# Side-chain changes in a nanobody designed against a tetratricopeptide repeat protein

Target, a tetratricopeptide repeat protein from Streptosporangiales: LSLSNLGVTYSELGRPDQALPVTEEALQIYRELAEAYPDRYRLDLALSLSELGNRYSELGRPGEARQVRDEAQSLLLTSASPSE

Starting nanobody, numbered sequentially along the chain: QVQLVESGGGLVQAGGSLKVSCAASGRTIKYYRMAWFRQAPGKEREFVSGINTDGSTDYADSVKGRFTISRDNTKNTVSLQMDSLKPEDTAVYYCAASVVNWRGSRDPDDYSYWGQGTQVTVSS

This is the structural model for those sequences.
Amino acid sequence: LSLSNLGVTYSELGRPDQALPVTEEALQIYRELAEAYPDRYRLDLALSLSELGNRYSELGRPGEARQVRDEAQSLLLTSASPSE
Amino acid sequence: QVQLVESGGGLVQAGGSLKVSCAASGRTIKYYRMAWFRQAPGKEREFVSGINTDGSTDYADSVKGRFTISRDNTKNTVSLQMDSLKPEDTAVYYCAASVVNWRGSRDPDDYSYWGQGTQVTVSS
Repeated sequence: LSLSNLGVTYSELGRPDQALPVTEEALQIYRELAEAYPDRYRLDLALSLSELGNRYSELGRPGEARQVRDEAQSLLLTSASPSE
Repeated sequence: QVQLVESGGGLVQAGGSLKVSCAASGRTIKYYRMAWFRQAPGKEREFVSGINTDGSTDYADSVKGRFTISRDNTKNTVSLQMDSLKPEDTAVYYCAASVVNWRGSRDPDDYSYWGQGTQVTVSS
């Protein structure tokens, strides 16, 4: 959580190159949490992927941004559409 | 951030076998899709093989049935076993990592981290 806030803060201060490593660290923590507690952390994981996509876009890396945003979307669709 | 270092390249005769390895540091590769690309002189870098976080694998048509990708998340390594090698397999082999937990891009632009490469040379 604090790493996610630090990444946003770096981005808001115009420091996207410093924001990227912190944002990815937050993502890796949420992957670990979502593995252990999927229902509790799946949306947080999706948000951290979305934030990483914002960082890649700020750095002019649209392929990488698209990849992480697509994963975030997949997580949200899985949450929103329980199987019958 | 993850650092990737390839090893195991060398000279091998056609029909032979070679295993290249990629050691990762800085972060566990458990949550990364890992891939091998290769580049021969004067050619584009091309996809060879990928392995997703769930262990599922993907292979370029030119190597299917001859190459096997594997990952060992406890040793933080990815390997490519290359059998029945041909002269056209001669290239620098690069290990690459993508932060997504998603079925498989073959586009090098989708990978954030790259090793420096290891040379594989297959003689006739």

All structures and binding effects were computed, and none was measured.

## R27I

R27I, in the binder's CDR1, caused a large decrease in predicted affinity. Arg27 had formed a salt bridge with target Glu25 and packed against that residue and Gln28. With isoleucine, the nanobody could not be placed reliably. A short hydrocarbon side chain cannot pair with a carboxylate, so the lost charge and reach were a likely cause.

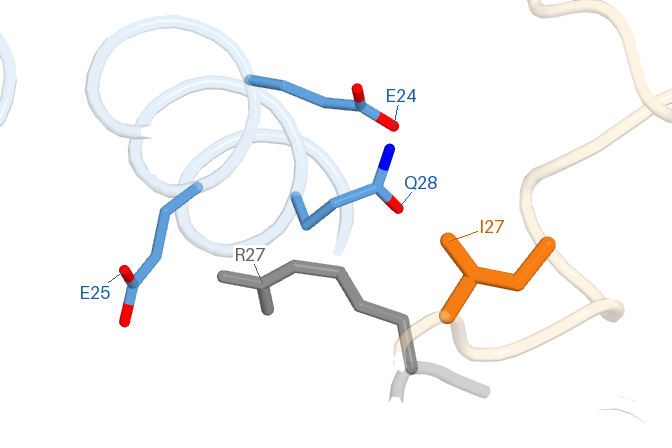
R27I laid onto the earlier pose near target Glu24, Glu25 and Gln28, with the old side chain gray, the new one orange and target residues blue. In every panel, a dashed line is a polar contact in that particular model; the description keeps to bonds found in a majority of the models.

## V100R + D110N

The CDR3 variant V100R + D110N scored far below the starting design. Binder Val100 had packed against target Gln67 and Val68, while binder Asp110 had hydrogen-bonded to Gln67. No dependable pose emerged. Arginine may have been too long and polar for the valine's place, but its effect could not be separated from that of the asparagine.

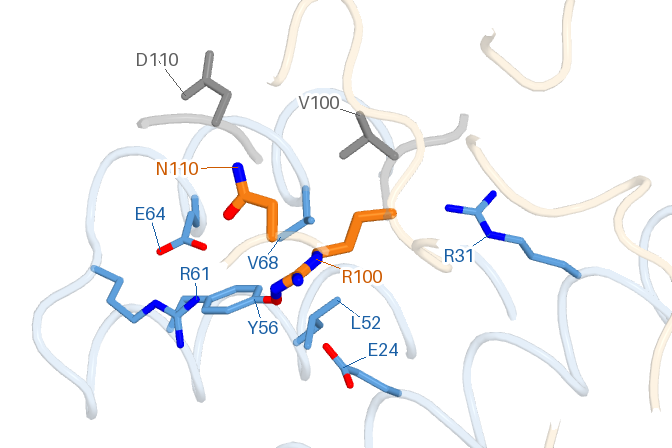
V100R + D110N among target residues including Tyr56, Arg61, Glu64 and Val68.

## D110S

Predicted affinity increased greatly with D110S, which became the working design. Binder Asp110 had bonded to and packed against target Gln67, whereas Ser110 hydrogen-bonded to target Glu64. A small, neutral hydroxyl can donate a bond to a carboxylate that aspartate would repel, which plausibly let CDR3 settle beside this acidic residue.

The pose also shifted. Binder Arg27 gained a salt bridge with target Glu32, binder Tyr31 a backbone hydrogen bond to target Gln28, and binder Val99 packing on target Leu27. In exchange, binder Gln1, Arg27 and Trp102 lost their packing on target Pro21, Gln28 and Asp70, respectively. The benefit may therefore have been spread across the interface.

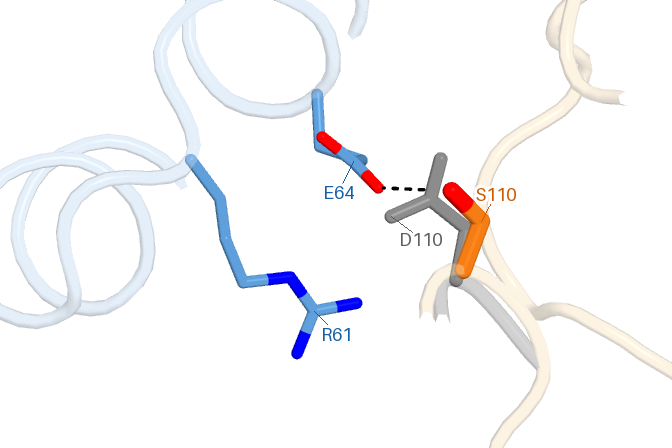
D110S beside target Arg61 and Glu64, with the old binder laid onto the new pose.

## K30R + Y31E

K30R + Y31E, in CDR1, was predicted to be strongly deleterious. Binder Lys30 had formed a salt bridge with target Glu35. Binder Tyr31 had hydrogen-bonded to the same glutamate and lain against target Arg31 and Glu32. The variant's placement was uncertain. Arginine preserved the positive charge, so the likelier problem was exchanging a ring for an acid near two target glutamates, although neither change was tested alone.

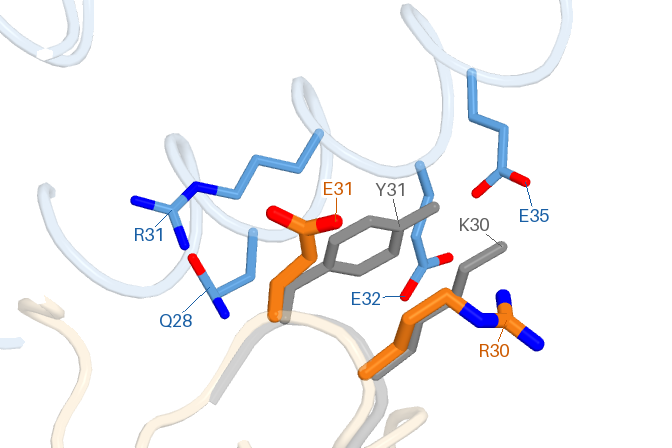
K30R + Y31E laid onto the earlier pose near target Gln28, Arg31, Glu32 and Glu35.

## R27K + T28N

By the score, R27K + T28N was far inferior to the working design. Binder Arg27 had bridged target Glu25 and Glu32, while binder Thr28 had only grazed Glu32. The new contacts could not be established. Lysine retains the charge but lacks arginine's broad guanidinium group and may have been unable to engage both acids, though the asparagine could also have contributed.

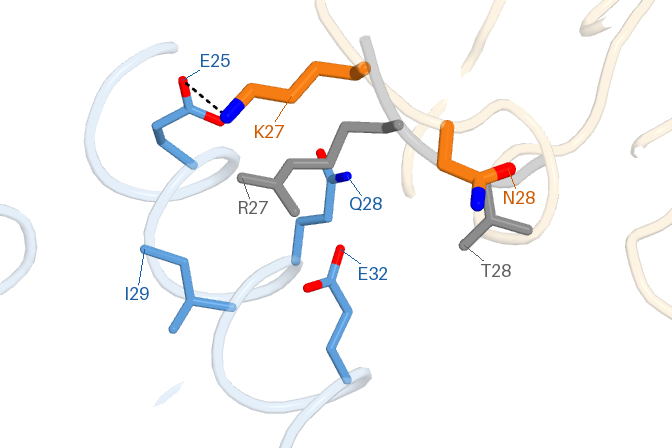
R27K + T28N with target Glu25, Gln28, Ile29 and Glu32.

## W102L

Changing the binder's CDR3 by W102L sharply decreased predicted affinity. Trp102 had rested on target Gly63, Glu64 and Gln67, and the leucine variant found no convincing pose. Glycine leaves an exposed patch of helix that a flat indole ring can cover. The smaller, branched leucine probably could not supply that surface, despite being hydrophobic.

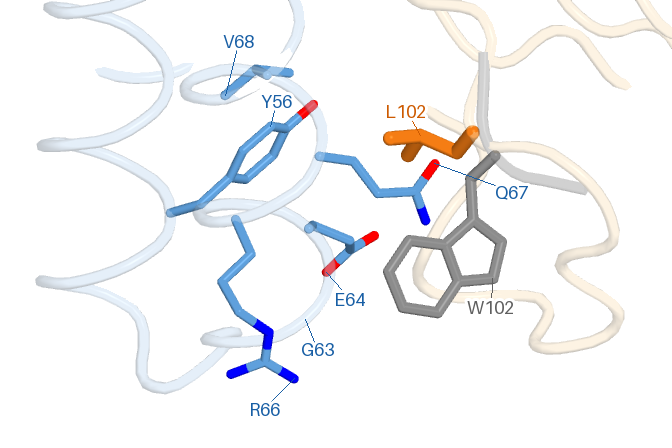
W102L amid target residues including Gly63, Glu64 and Gln67.

## N101E + Y113S

N101E + Y113S, both in CDR3, scored well below the working design. Binder Asn101 had made only marginal contact with target Gln67, but binder Tyr113 had hydrogen-bonded to target Glu24. The complex was not modelled with confidence. Serine's hydroxyl may have fallen short of Glu24, and the added glutamate may have been unwelcome on an acidic surface.

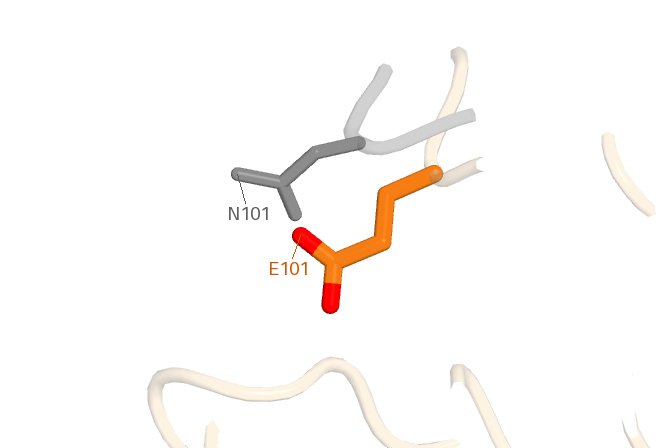
The N101E change, with no target residue close enough to be drawn.

## Y31L + Y113D

A large decrease in predicted affinity followed Y31L + Y113D. The changes removed two binder tyrosines, one lying on target Arg31 and Glu32 and the other bonded to target Glu24. No reliable arrangement was found. Leucine offered no flat ring, and aspartate replaced a hydrogen-bond donor with a charge likely to repel Glu24. Either could have accounted for the result.

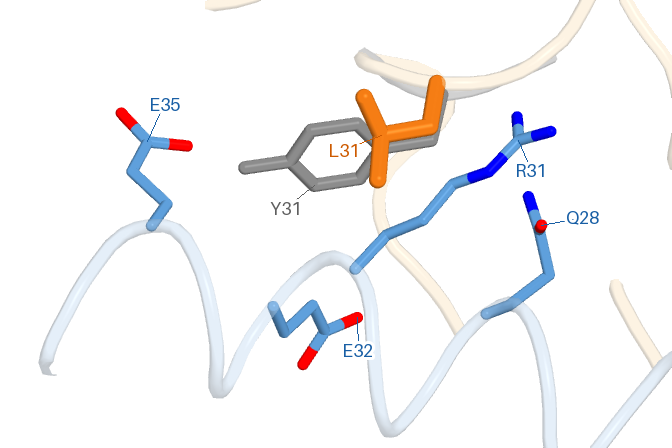
Y31L laid onto the earlier pose near target Gln28, Arg31, Glu32 and Glu35.

## V100N + S110P

The combination V100N + S110P was predicted to be highly deleterious. Binder Val100 had packed against target Tyr56, Glu64, Gln67 and Val68, but Asn100 retained only Val68. Binder Pro110 still lay against target Glu64 but lacked serine's hydrogen bond. The polar amide seemingly suited the partly hydrophobic patch poorly, and proline had no donor to offer, so both losses may have mattered.

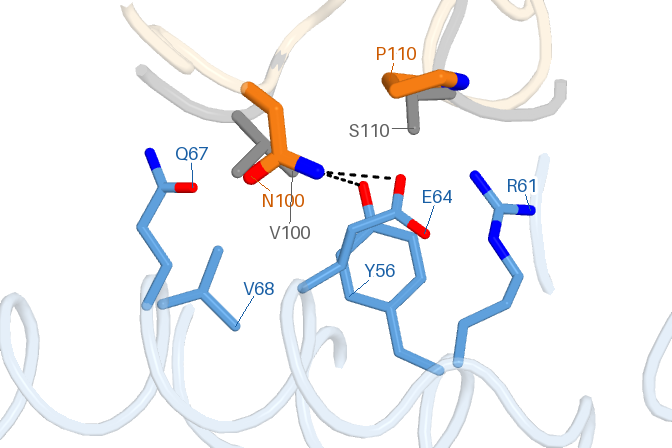
V100N + S110P with target Tyr56, Arg61, Glu64, Gln67 and Val68.

## S110K

S110K scored below the working design. In place of the serine's bond to target Glu64, binder Lys110 merely brushed Glu64 and the target loop residue Arg61. Binder Val100 and Trp102 lost packing on target Glu64 and Gly63, respectively, while binder Gln1 gained a backbone hydrogen bond to target Glu25. Lysine formed no salt bridge, perhaps because it was too long here and Arg61 opposed its charge.

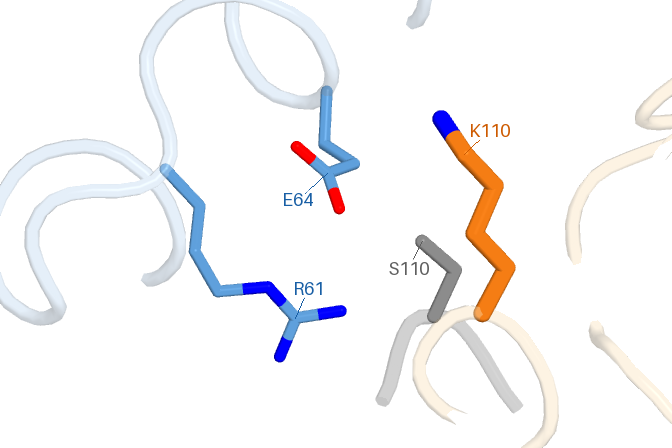
S110K next to target Arg61 and Glu64.

## N101E

On its own, N101E decreased predicted affinity. Binder Glu101 made a backbone hydrogen bond to target Gln67, which Asn101 had scarcely contacted, so the contacts did not explain the result. Repulsion from the acidic target was one possibility. The decline was smaller than with N101E + Y113S, suggesting that losing binder Tyr113 had carried a cost of its own.

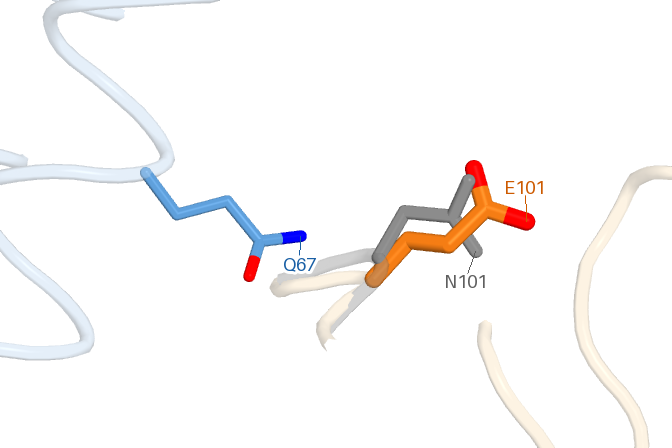
N101E alongside target Gln67.

## R27K + Y32K

The CDR1 pair R27K + Y32K was much inferior by the score. Binder Lys27 kept the salt bridge with target Glu25 but not the one with Glu32. Binder Lys32 made no lasting contact, whereas Tyr32 had packed on target Gln28. The pose shifted, costing binder Tyr31 its backbone bond to Gln28 and binder Val100 its packing on target Tyr56 and Glu64. Positive charge alone apparently could not replace the original side chains' shapes.

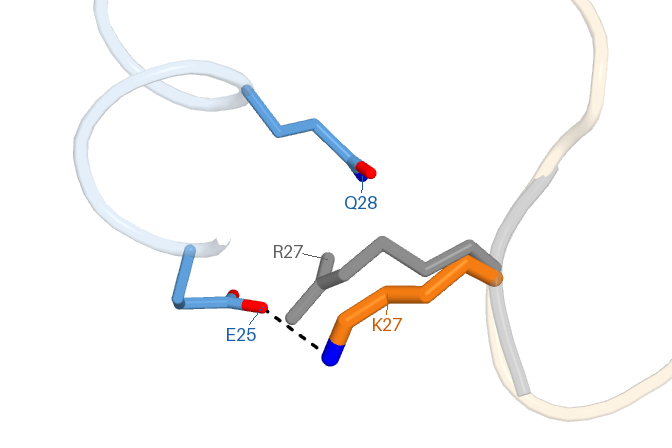
R27K near target Glu25 and Gln28, with the old binder laid onto the new pose.

## Y32F + S110T

Predicted affinity decreased steeply with Y32F + S110T. Binder Tyr32 had packed on target Gln28 and binder Ser110 had bonded to target Glu64, but the variant could not be positioned with confidence. Both changes were conservative, and the earlier contacts gave no clear explanation. Threonine's extra methyl group may have crowded the site, or the tyrosine hydroxyl may have mattered more than its contacts implied.

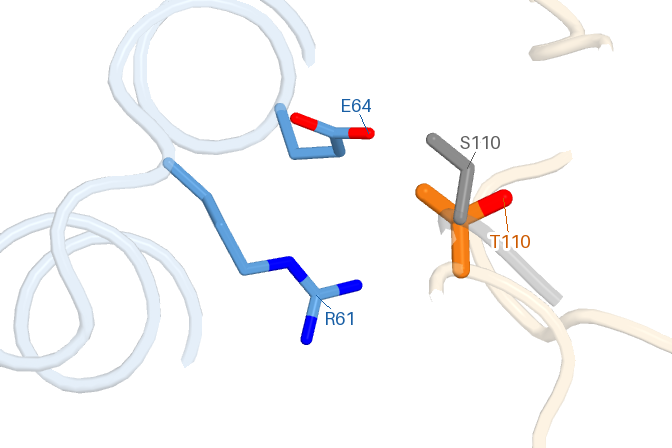
S110T beside target Arg61 and Glu64.

## R27Y + V100H

R27Y + V100H scored far below the working design and yielded no trustworthy pose. Tyrosine could not reproduce the salt bridges from binder Arg27 to target Glu25 and Glu32. Histidine put a larger, polar ring where binder Val100 had fitted against target Tyr56 and Val68. Both were plausible liabilities, but their shares were unresolved.

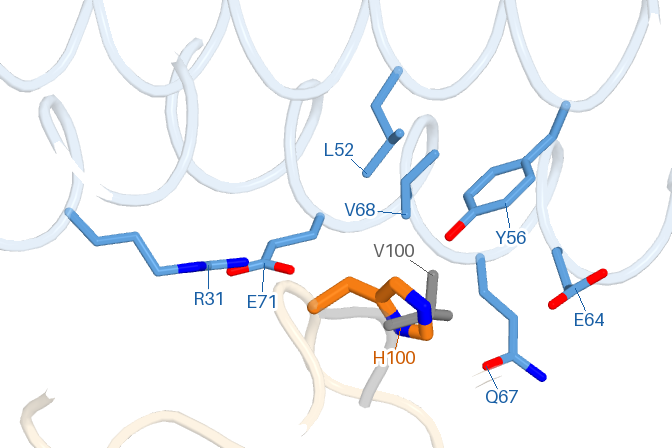
V100H among target residues including Tyr56, Glu64, Gln67 and Val68.

## V99K

The single CDR3 change V99K was predicted to be severely deleterious. Binder Val99 had packed against target Glu24, Leu27 and Gln28, and made a backbone hydrogen bond to target Arg31. With lysine, the binding mode was unresolved. Despite the nearby acid, this site probably required a compact nonpolar group, and a long cation may have clashed with Leu27 or been repelled by Arg31.

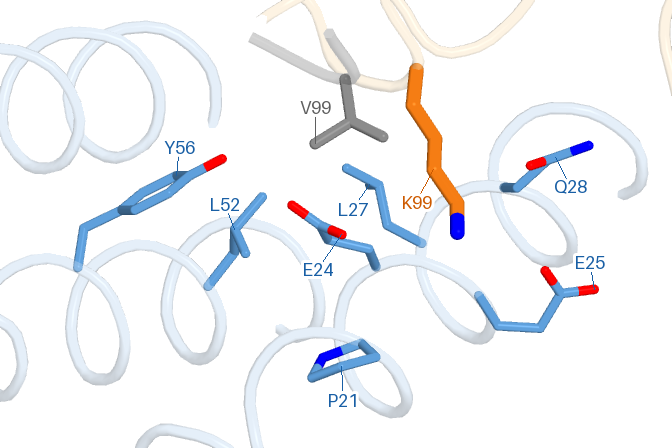
V99K surrounded by target residues including Glu24, Leu27 and Gln28.

## Y31F + R103P

Y31F + R103P scored above the working design and replaced it. Binder Phe31 gave up the hydroxyl bond to target Glu35 but packed against target Arg31, Glu32 and Glu35, with backbone hydrogen bonds to target Gln28 and Arg31. Binder Lys30 also gained packing on Glu35. In CDR3, Arg103 had lacked a stable contact, and Pro103 only skimmed target Gln67. The ring may have seated better, or proline may have stiffened the loop, but neither change could be credited alone.

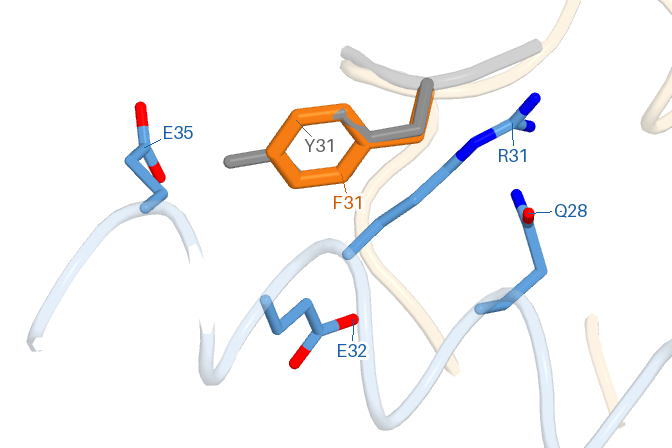
Y31F with target Gln28, Arg31, Glu32 and Glu35.

## R27I + W102T

Against the new working design, R27I + W102T greatly decreased predicted affinity. It removed the salt bridges from binder Arg27 to target Glu25 and Glu32, along with the indole of binder Trp102 that covered target Gly63, Glu64 and Gln67. No credible pose remained. This agreed with the earlier single changes at both positions, suggesting that small side chains could fill neither role.

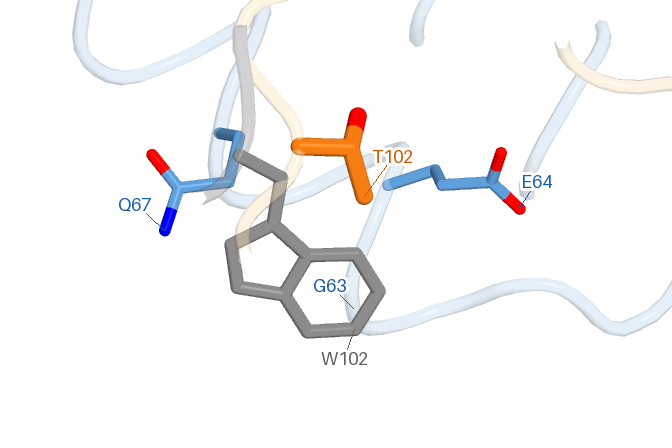
W102T near target Gly63, Glu64 and Gln67.

## What the predictions favored

The best design carried Y31F + R103P + D110S and scored far above the starting nanobody, with an interface modelled at moderate confidence.

Its sequence was: QVQLVESGGGLVQAGGSLKVSCAASGRTIKFYRMAWFRQAPGKEREFVSGINTDGSTDYADSVKGRFTISRDNTKNTVSLQMDSLKPEDTAVYYCAASVVNWPGSRDPDSYSYWGQGTQVTVSS

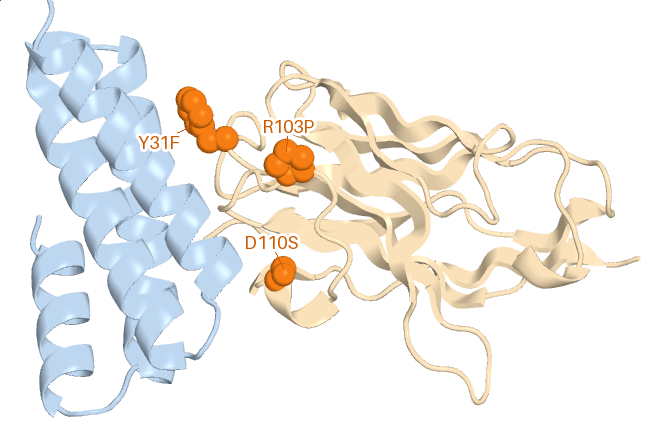
The final complex, with the target pale blue, the binder pale orange and the side chains that differ from the start as orange spheres.

On this largely helical, acidic surface, the predictions favored positive charge at particular CDR1 positions: Arg27 between target Glu25 and Glu32, and Lys30 against target Glu35. They also favored an aromatic ring at binder position 31, over target Arg31 and Glu32, and the retention of binder Tyr32 against target Gln28.

In CDR3, the preferred residues were compact valines at 99 and 100, against target Leu27 and Tyr56, respectively, and a broad tryptophan at 102 over target Gly63. Neutral hydroxyl groups met the target's acids, with binder Ser110 bonded to Glu64 and binder Ser112 and Tyr113 to Glu24. Serine at 110 was the only benefit isolated by a single change, while proline at 103 was supported only together with Phe31.

The predictions argued against removing the binder's Arg27, shrinking Trp102, placing polar or long charged groups at 99 or 100, or using an acid at 101 or 110. Evidence against acids at 31 and 113 came only from paired changes. Adding lysine at 99 or 110 was also disfavored, so this acidic target appeared to reward positive charge only where the side chain's length and shape fitted the site.